Designing an antibody against a BolA-like protein

The target is a BolA-like protein from Guillardia theta, or possibly one domain of it. Its sequence is: MEKKQITPGLIENKLTQALDATLVKAEDLSDGCGMKFSILIVSPRFDGMPLVERHRAVHAALEKETPDIHALTLKCLTPQQHQAATAS

The site combines a short loop, the helix after it and a nearby strand. The starting antibody Fv is: VH: QVKLQQSGAEFVKAGASVKLSCKTSGYPVTVIFIHWVKQSPGQGLEWIGEIFPPSGSANYNQKFKGKATLTVDKSSSTAYMHLNSLTSEDSAVYYCTSLKTRSNSWGQGTTVTVSS VL: DIELTQSPLSLPVSLGDQASISCTSSQSLLDEFGYTELHWYLQKPGQSPKLLIYTVSKRASGVPDRFSGSGSGTDFTLKISRVEAADLGIYFCSQYLQTPLTFGGGTKLEIK

Computed backbone of the complex, before any changes:
Amino acid sequence: MEKKQITPGLIENKLTQALDATLVKAEDLSDGCGMKFSILIVSPRFDGMPLVERHRAVHAALEKETPDIHALTLKCLTPQQHQAATAS
Amino acid sequence: QVKLQQSGAEFVKAGASVKLSCKTSGYPVTVIFIHWVKQSPGQGLEWIGEIFPPSGSANYNQKFKGKATLTVDKSSSTAYMHLNSLTSEDSAVYYCTSLKTRSNSWGQGTTVTVSS
Amino acid sequence: DIELTQSPLSLPVSLGDQASISCTSSQSLLDEFGYTELHWYLQKPGQSPKLLIYTVSKRASGVPDRFSGSGSGTDFTLKISRVEAADLGIYFCSQYLQTPLTFGGGTKLEIK
Repeated sequence: MEKKQITPGLIENKLTQALDATLVKAEDLSDGCGMKFSILIVSPRFDGMPLVERHRAVHAALEKETPDIHALTLKCLTPQQHQAATAS
Repeated sequence: QVKLQQSGAEFVKAGASVKLSCKTSGYPVTVIFIHWVKQSPGQGLEWIGEIFPPSGSANYNQKFKGKATLTVDKSSSTAYMHLNSLTSEDSAVYYCTSLKTRSNSWGQGTTVTVSS
Repeated sequence: DIELTQSPLSLPVSLGDQASISCTSSQSLLDEFGYTELHWYLQKPGQSPKLLIYTVSKRASGVPDRFSGSGSGTDFTLKISRVEAADLGIYFCSQYLQTPLTFGGGTKLEIK
């Protein structure tokens, strides 16, 4: 019936819930068209998880959305990694 | 961390299938992936694949595509691995694990013995 | 696939000896965060594997300081300064840089 446009809020809500994230910032780089996103995800669940698996977890959490997303840029950090990045 | 309880040993004939279980105890949201690892007699460890419990999405080692199918039942906090068309080469101990650093979250293993 | 080659395959020791185990990767294990995704496991007889060392040199919770890891690039070493009976078993290195995740062939630490 309705075609839902993918929004930063949708992404932020899904990733927060699926990854128990402490911070998710999504930015629509397609001028609001929902086709390109840059996403920062901070989650304690990434601790001990290799980078390839962090990216896989994000794609798994967004599996219903990814067919409609043309470009997706991810930064997947632990809280410690995020703290180190913001402190310098 | 999370405890992983695996199902008991399986003794099956070649050509049959088995479904192994791995129940997480504790808070399920703390486990992002459940991994499965095979240990054959006299051989090392082989990664079979992983499953993401929130969506049920699985990723497989190419070597095990068509052999293994990973599923999860979120309501019971239980992951499953289905092995089809068993041969003697599938006789092994199968582990589920979180593979997280800093913690030792491995199941106790399930022995599968395939007879001809 | 990333191959991990361990040596020796069998390492007989006397209690109290120093032991040294080598793991060589077919390619660099450095990730984009500057961590090297090389880890060590100990599997004692009749038990599942247990994490011993992560990211080359960091000891997992409860691992005594007589265990130390070192290395860089593709060459890594696990050392045990004074072997105890509880240390006997099979040691595996593993890499988490990319899928499929892979393990070394194992090194059996056993009494002479």

Numbering is sequential along each chain. Antibody residues are marked heavy or light, and all others are the target's. The loop runs from Asp47 to Pro50, the helix presents Leu51, Val52, Glu53, Arg56, Ala57 and Ala60, and the strand includes Lys75 and Cys76. Every structure and outcome here is a computed prediction, not a laboratory result. Each mutant is made from and compared with the working design, the best one so far.

What would you expect from heavy Phe52Tyr? Expect roughly unchanged binding. In CDR-H2, phenylalanine lies against Leu19, Ala57, Ala60 and Ala61, while tyrosine keeps only Ala57 and Ala60. Heavy Ser55 and heavy Ser57 also let go of Ala60. New light-chain contacts with Leu51 and Lys75 may compensate, and the working design stands.

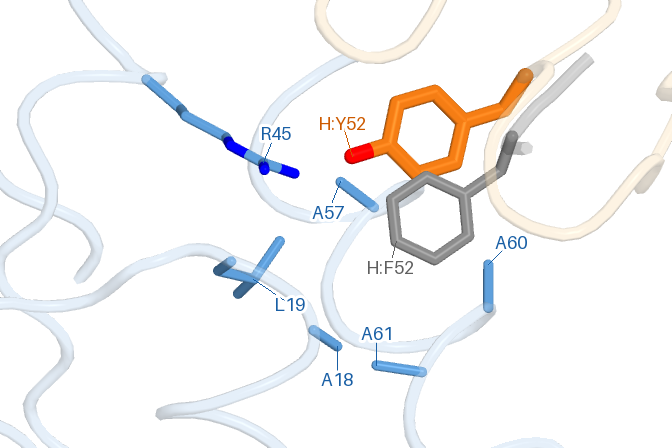
Heavy Phe52Tyr near Leu19, Ala57 and Ala60, with the old side chain gray, the new one orange and target residues blue. In every panel, a dashed line is a polar contact in that particular model; some don't hold up in repeat predictions, and the text doesn't count them.

Weaker or stronger in prediction: the mutant with heavy Phe33His? Weaker, so the edit is dropped. This CDR-H1 phenylalanine rests on Glu53, Arg56 and Ala57, and with histidine the antibody cannot be placed reliably. A smaller, more polar ring probably covers that stretch of helix poorly.

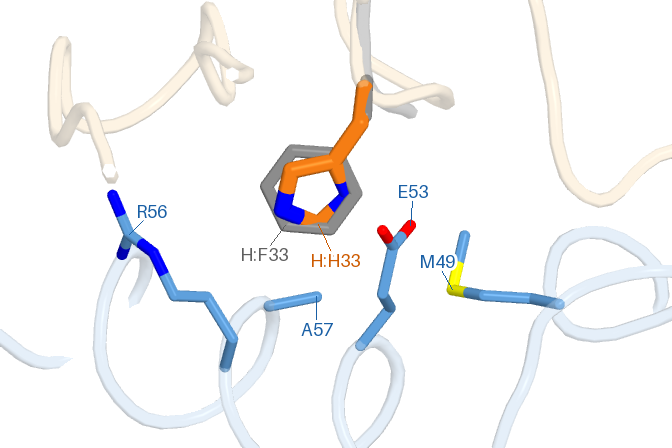
Heavy Phe33His, laid onto the earlier pose beside Glu53, Arg56 and Ala57.

Is the antibody predicted to attach better after heavy Thr101Leu? Yes, and this becomes the working design. The CDR-H3 threonine hydrogen-bonds to the Gly48 backbone. Leucine makes such a bond through its own backbone and also nestles against Gly48 and Pro50. The added nonpolar contact plausibly explains the gain, though heavy Glu50 also eases away from the like charge of Glu53.

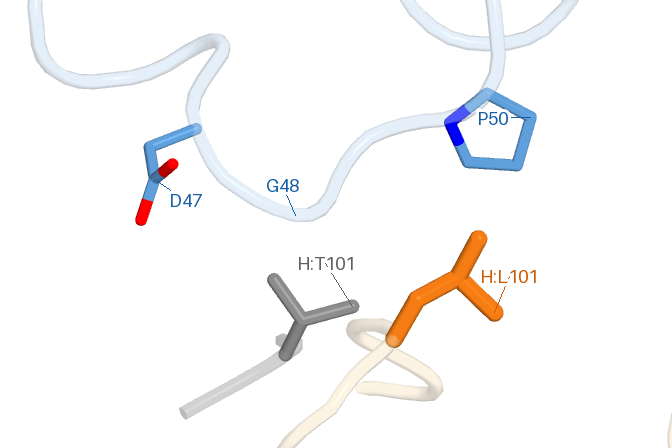
Heavy Thr101Leu beside Asp47, Gly48 and Pro50.

What would you expect from heavy Val31Met + light Phe33Asn + light Tyr35Glu? Expect stronger binding, and all three are carried forward. Methionine reaches Arg45, where valine had no steady partner. In CDR-L1, asparagine keeps the Leu51 contact and hydrogen-bonds to the Cys76 backbone, which a phenyl ring cannot do. Glutamate merely grazes Gln81, replacing a tyrosine without lasting contacts. Meanwhile, heavy Phe52 loses Leu19 and Ala61. This mutant alone cannot apportion the credit.

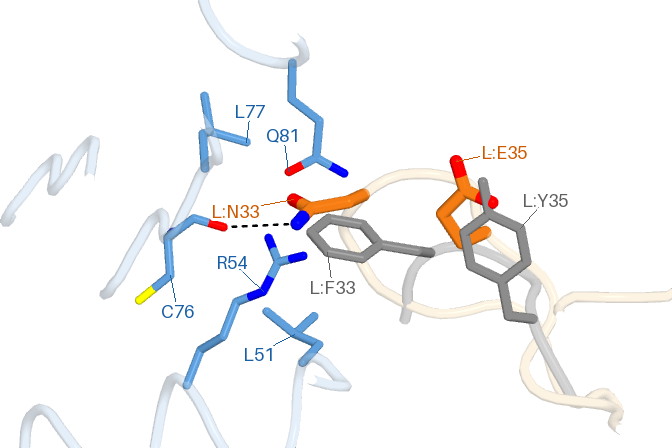
Light Phe33Asn + light Tyr35Glu near Leu51, Cys76 and Gln81.

Weaker or stronger in prediction: heavy Phe33Asp + heavy Ser98Leu + heavy Leu101Ser? Far weaker, and none is kept. The old side chains covered the helix, brushed Glu53 and leaned on Gly48 and Pro50, respectively. The mutant has no trustworthy pose. Losing two nonpolar contacts and placing an acid near Glu53 could both hurt.

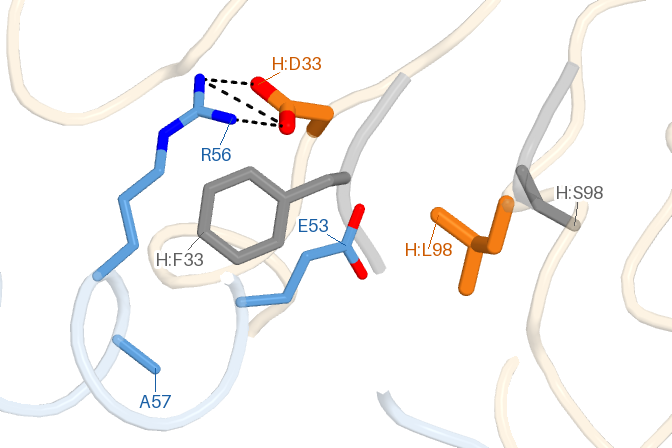
Heavy Phe33Asp + heavy Ser98Leu with Glu53, Arg56 and Ala57.

Is the present working design predicted to attach better with heavy Phe52Tyr? Yes, and this time the edit stays. Phenylalanine now touches only Ala57, whereas the longer tyrosine spans Ala57 and Ala60. Earlier, the same swap gave up contacts, so its value seems to depend on the surrounding interface.

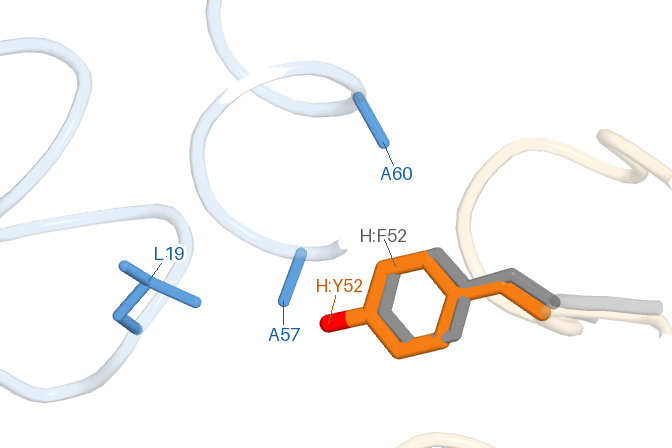
Heavy Phe52Tyr beside Leu19, Ala57 and Ala60.

What would you expect from heavy Lys100Phe + light Asp31Tyr + light Tyr96Phe? Expect much weaker binding, so all are discarded. Heavy position 100 trades its hydrogen bond to the Asp47 backbone for contact with Met49. Light position 31 extends from Leu51 to Val52 and His55, and light position 96 moves from Pro50 to Arg56. The whole pose shifts, and heavy Leu101 loses Gly48. The new contacts apparently cannot replace the hold on the loop.

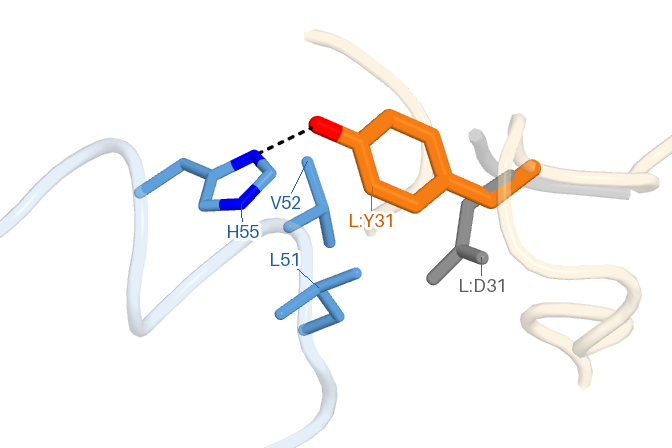
Light Asp31Tyr near Leu51, Val52 and His55, with the old binder laid onto the new pose.

Weaker or stronger in prediction: heavy Tyr52Ser + light Tyr96Glu + light Leu97Phe? Far weaker, leaving the working design unchanged. Serine scarcely reaches Ala60, where tyrosine covered two alanines. Glutamate still meets Pro50 but brings negative charge close to Glu53. Light position 97 only brushes Val52 either way. Lost packing and repulsion are both plausible causes.

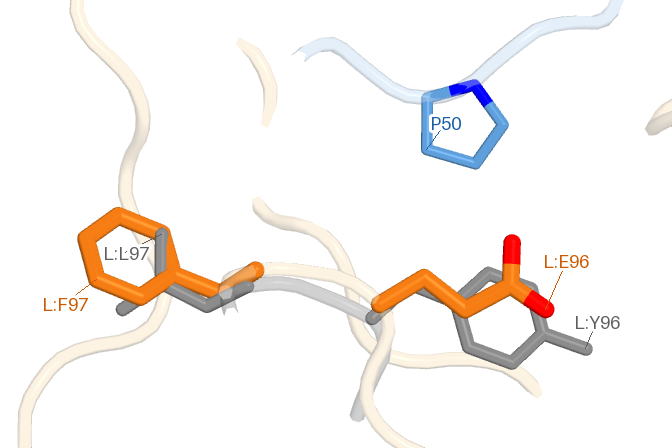
Light Tyr96Glu + light Leu97Phe near Pro50.

Is attachment predicted to improve after heavy Lys100Thr? No, it worsens, and lysine stays. Lysine hydrogen-bonds to the Asp47 backbone, while threonine just skims Gly48, probably being too short to make that bond. Heavy Phe33 also loses Ala57.

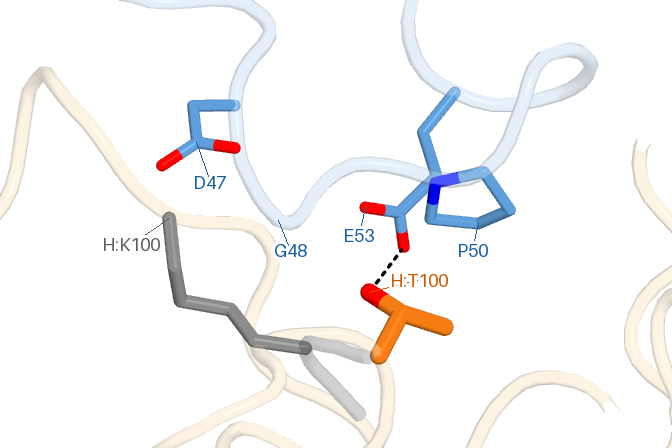
Heavy Lys100Thr near Asp47 and Gly48.

What would you expect from heavy Lys100Leu + light Asn33Trp + light Tyr96Asn? Expect much weaker binding, and the mutant is set aside. The old residues supplied hydrogen bonds to Asp47, Lys75 and Cys76, plus packing against Pro50 and Leu51. No dependable pose emerges, so the new contacts are unknown and no single edit can be blamed.

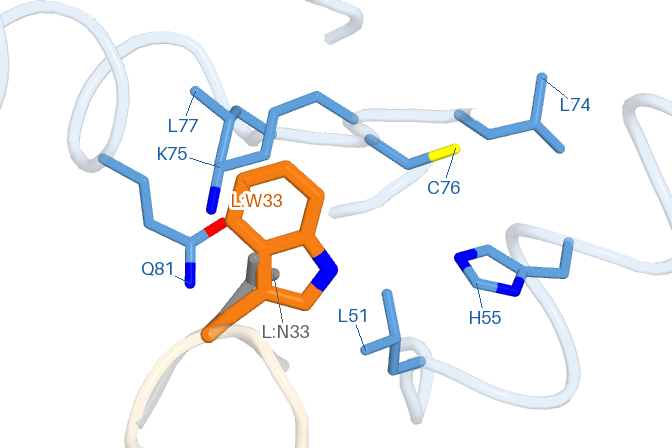
Light Asn33Trp, laid onto the earlier pose near Leu51, Lys75 and Cys76.

Weaker or stronger in prediction: light Tyr96Asp? Weaker, so tyrosine remains. Its ring in CDR-L3 sits against Pro50, while aspartate hardly reaches Pro50 or Val52. A small charged group seems a poor match for this nonpolar patch.

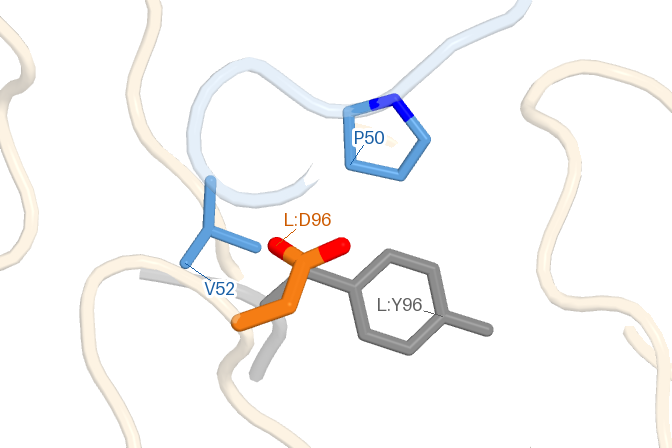
Light Tyr96Asp beside Pro50 and Val52.

Is the antibody predicted to attach better after light Asn33Gly? No, less well, and asparagine is retained. In the working design it touches Leu51 and hydrogen-bonds to Lys75 and the Cys76 backbone. Glycine has only glancing contact with Leu77 and Gln81. This suggests that the asparagine side chain matters, although glycine may also loosen CDR-L1.

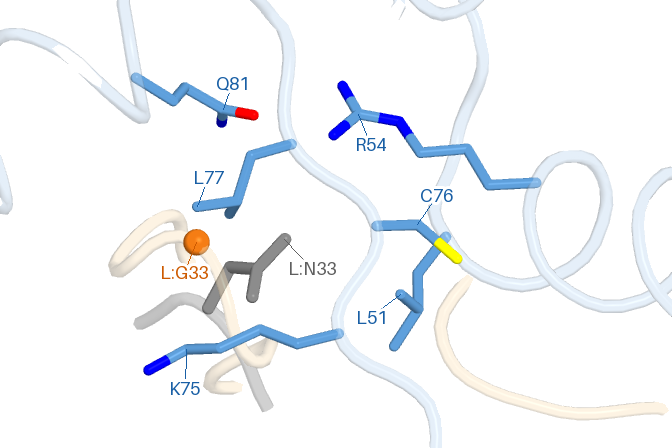
Light Asn33Gly near Leu51, Lys75, Cys76 and Leu77.

What would you expect from light Gln98Phe? Expect about the same binding, so it is not adopted. Glutamine has no steady contact, and phenylalanine only grazes Val52. Light Tyr96 slides from Pro50 to Val52, and light Thr99 gains a hydrogen bond to Arg56. The edited position seems too peripheral for a ring to help.

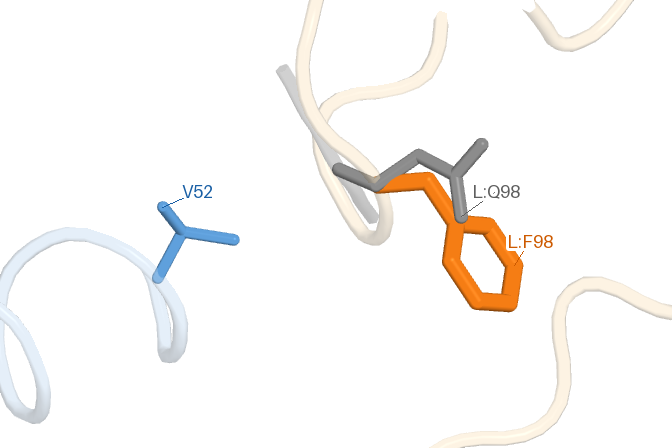
Light Gln98Phe beside Val52.

Weaker or stronger in prediction: heavy His35Gly + heavy Ser98Gly + light Thr99Leu? Weaker, and none goes forward. The glycines give up histidine's hydrogen bond to Glu53 and serine's faint contact with it. Leucine meets Val52 more fully than threonine did, but that may not offset depriving a charged group of its partner.

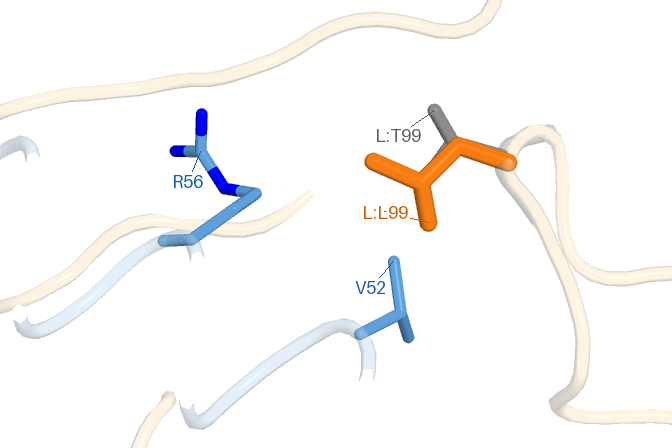
Light Thr99Leu near Val52 and Arg56.

Is attachment predicted to improve after heavy Asn59Leu? No, it is about as before, and the edit is left out. Leucine lies against Arg56, which asparagine only brushed. The contacts do not explain why this brings no gain.

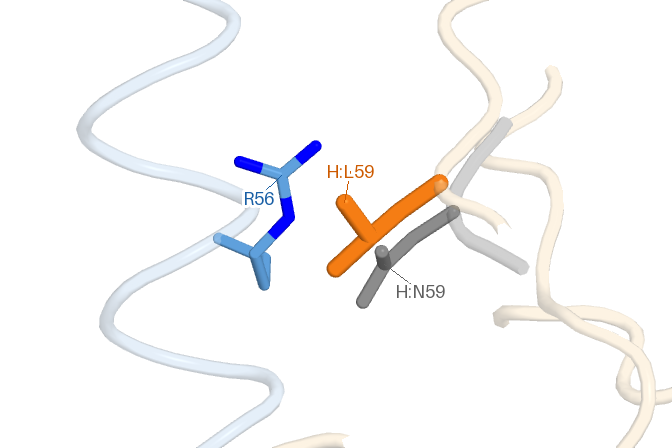
Heavy Asn59Leu beside Arg56.

What would you expect from heavy Phe33Leu + heavy Tyr52Trp + heavy Leu101Phe? Expect much weaker binding, so the working design stands. The first two positions covered the helix and the third held Gly48 and Pro50, but the mutant cannot be placed with confidence. All three remain hydrophobic, which suggests that shape matters at one or more of them.

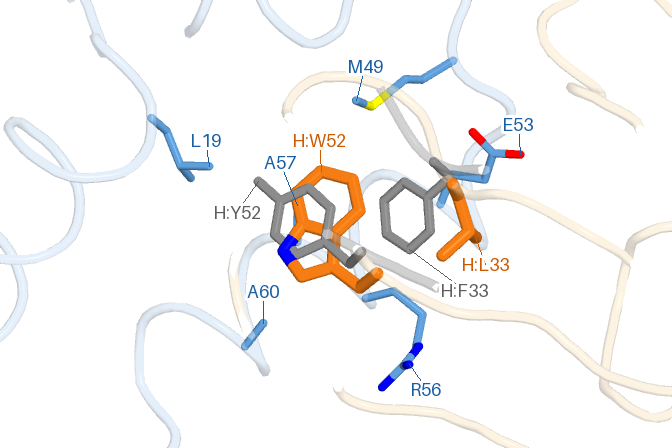
Heavy Tyr52Trp + heavy Phe33Leu near Glu53, Arg56, Ala57 and Ala60.

The best design overall carries heavy Val31Met + heavy Phe52Tyr + heavy Thr101Leu + light Phe33Asn + light Tyr35Glu. It is predicted to bind far better than the start, with moderate confidence in the modelled interface. Its sequence is: VH: QVKLQQSGAEFVKAGASVKLSCKTSGYPVTMIFIHWVKQSPGQGLEWIGEIYPPSGSANYNQKFKGKATLTVDKSSSTAYMHLNSLTSEDSAVYYCTSLKLRSNSWGQGTTVTVSS VL: DIELTQSPLSLPVSLGDQASISCTSSQSLLDENGETELHWYLQKPGQSPKLLIYTVSKRASGVPDRFSGSGSGTDFTLKISRVEAADLGIYFCSQYLQTPLTFGGGTKLEIK

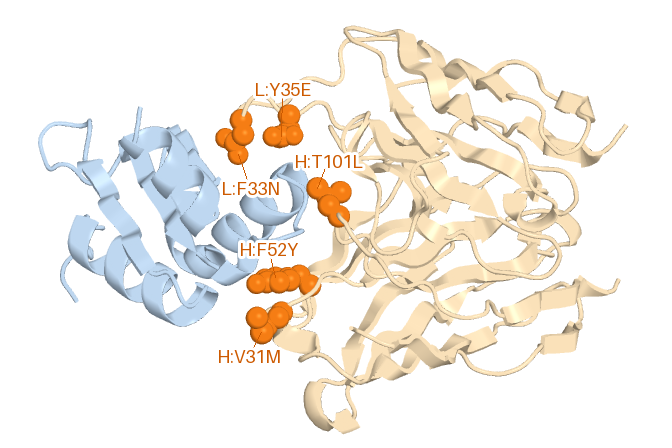
The final complex, with the target pale blue, the antibody pale orange and the changed side chains as orange spheres.

The predictions favor a binder that holds loop, helix and strand together. At the loop, they favor the long hydrogen-bond donor heavy Lys100 for the Asp47 backbone, with nonpolar heavy Leu101 and aromatic light Tyr96 around Pro50. Heavy Arg102 forms a salt bridge with Asp47 and heavy Met31 meets Arg45, though neither is tested alone.

On the helix, they favor the rings of heavy Phe33 and, in this setting, heavy Tyr52, while heavy His35 and heavy Glu50 give Glu53 and Arg56 polar partners. At the strand, they favor the compact amide of light Asn33. They argue against an acid at light position 96, shortening the hydrogen-bonding side chains, or reshaping several packed positions at once, and extra hydrophobic bulk at the rim is expected to add little.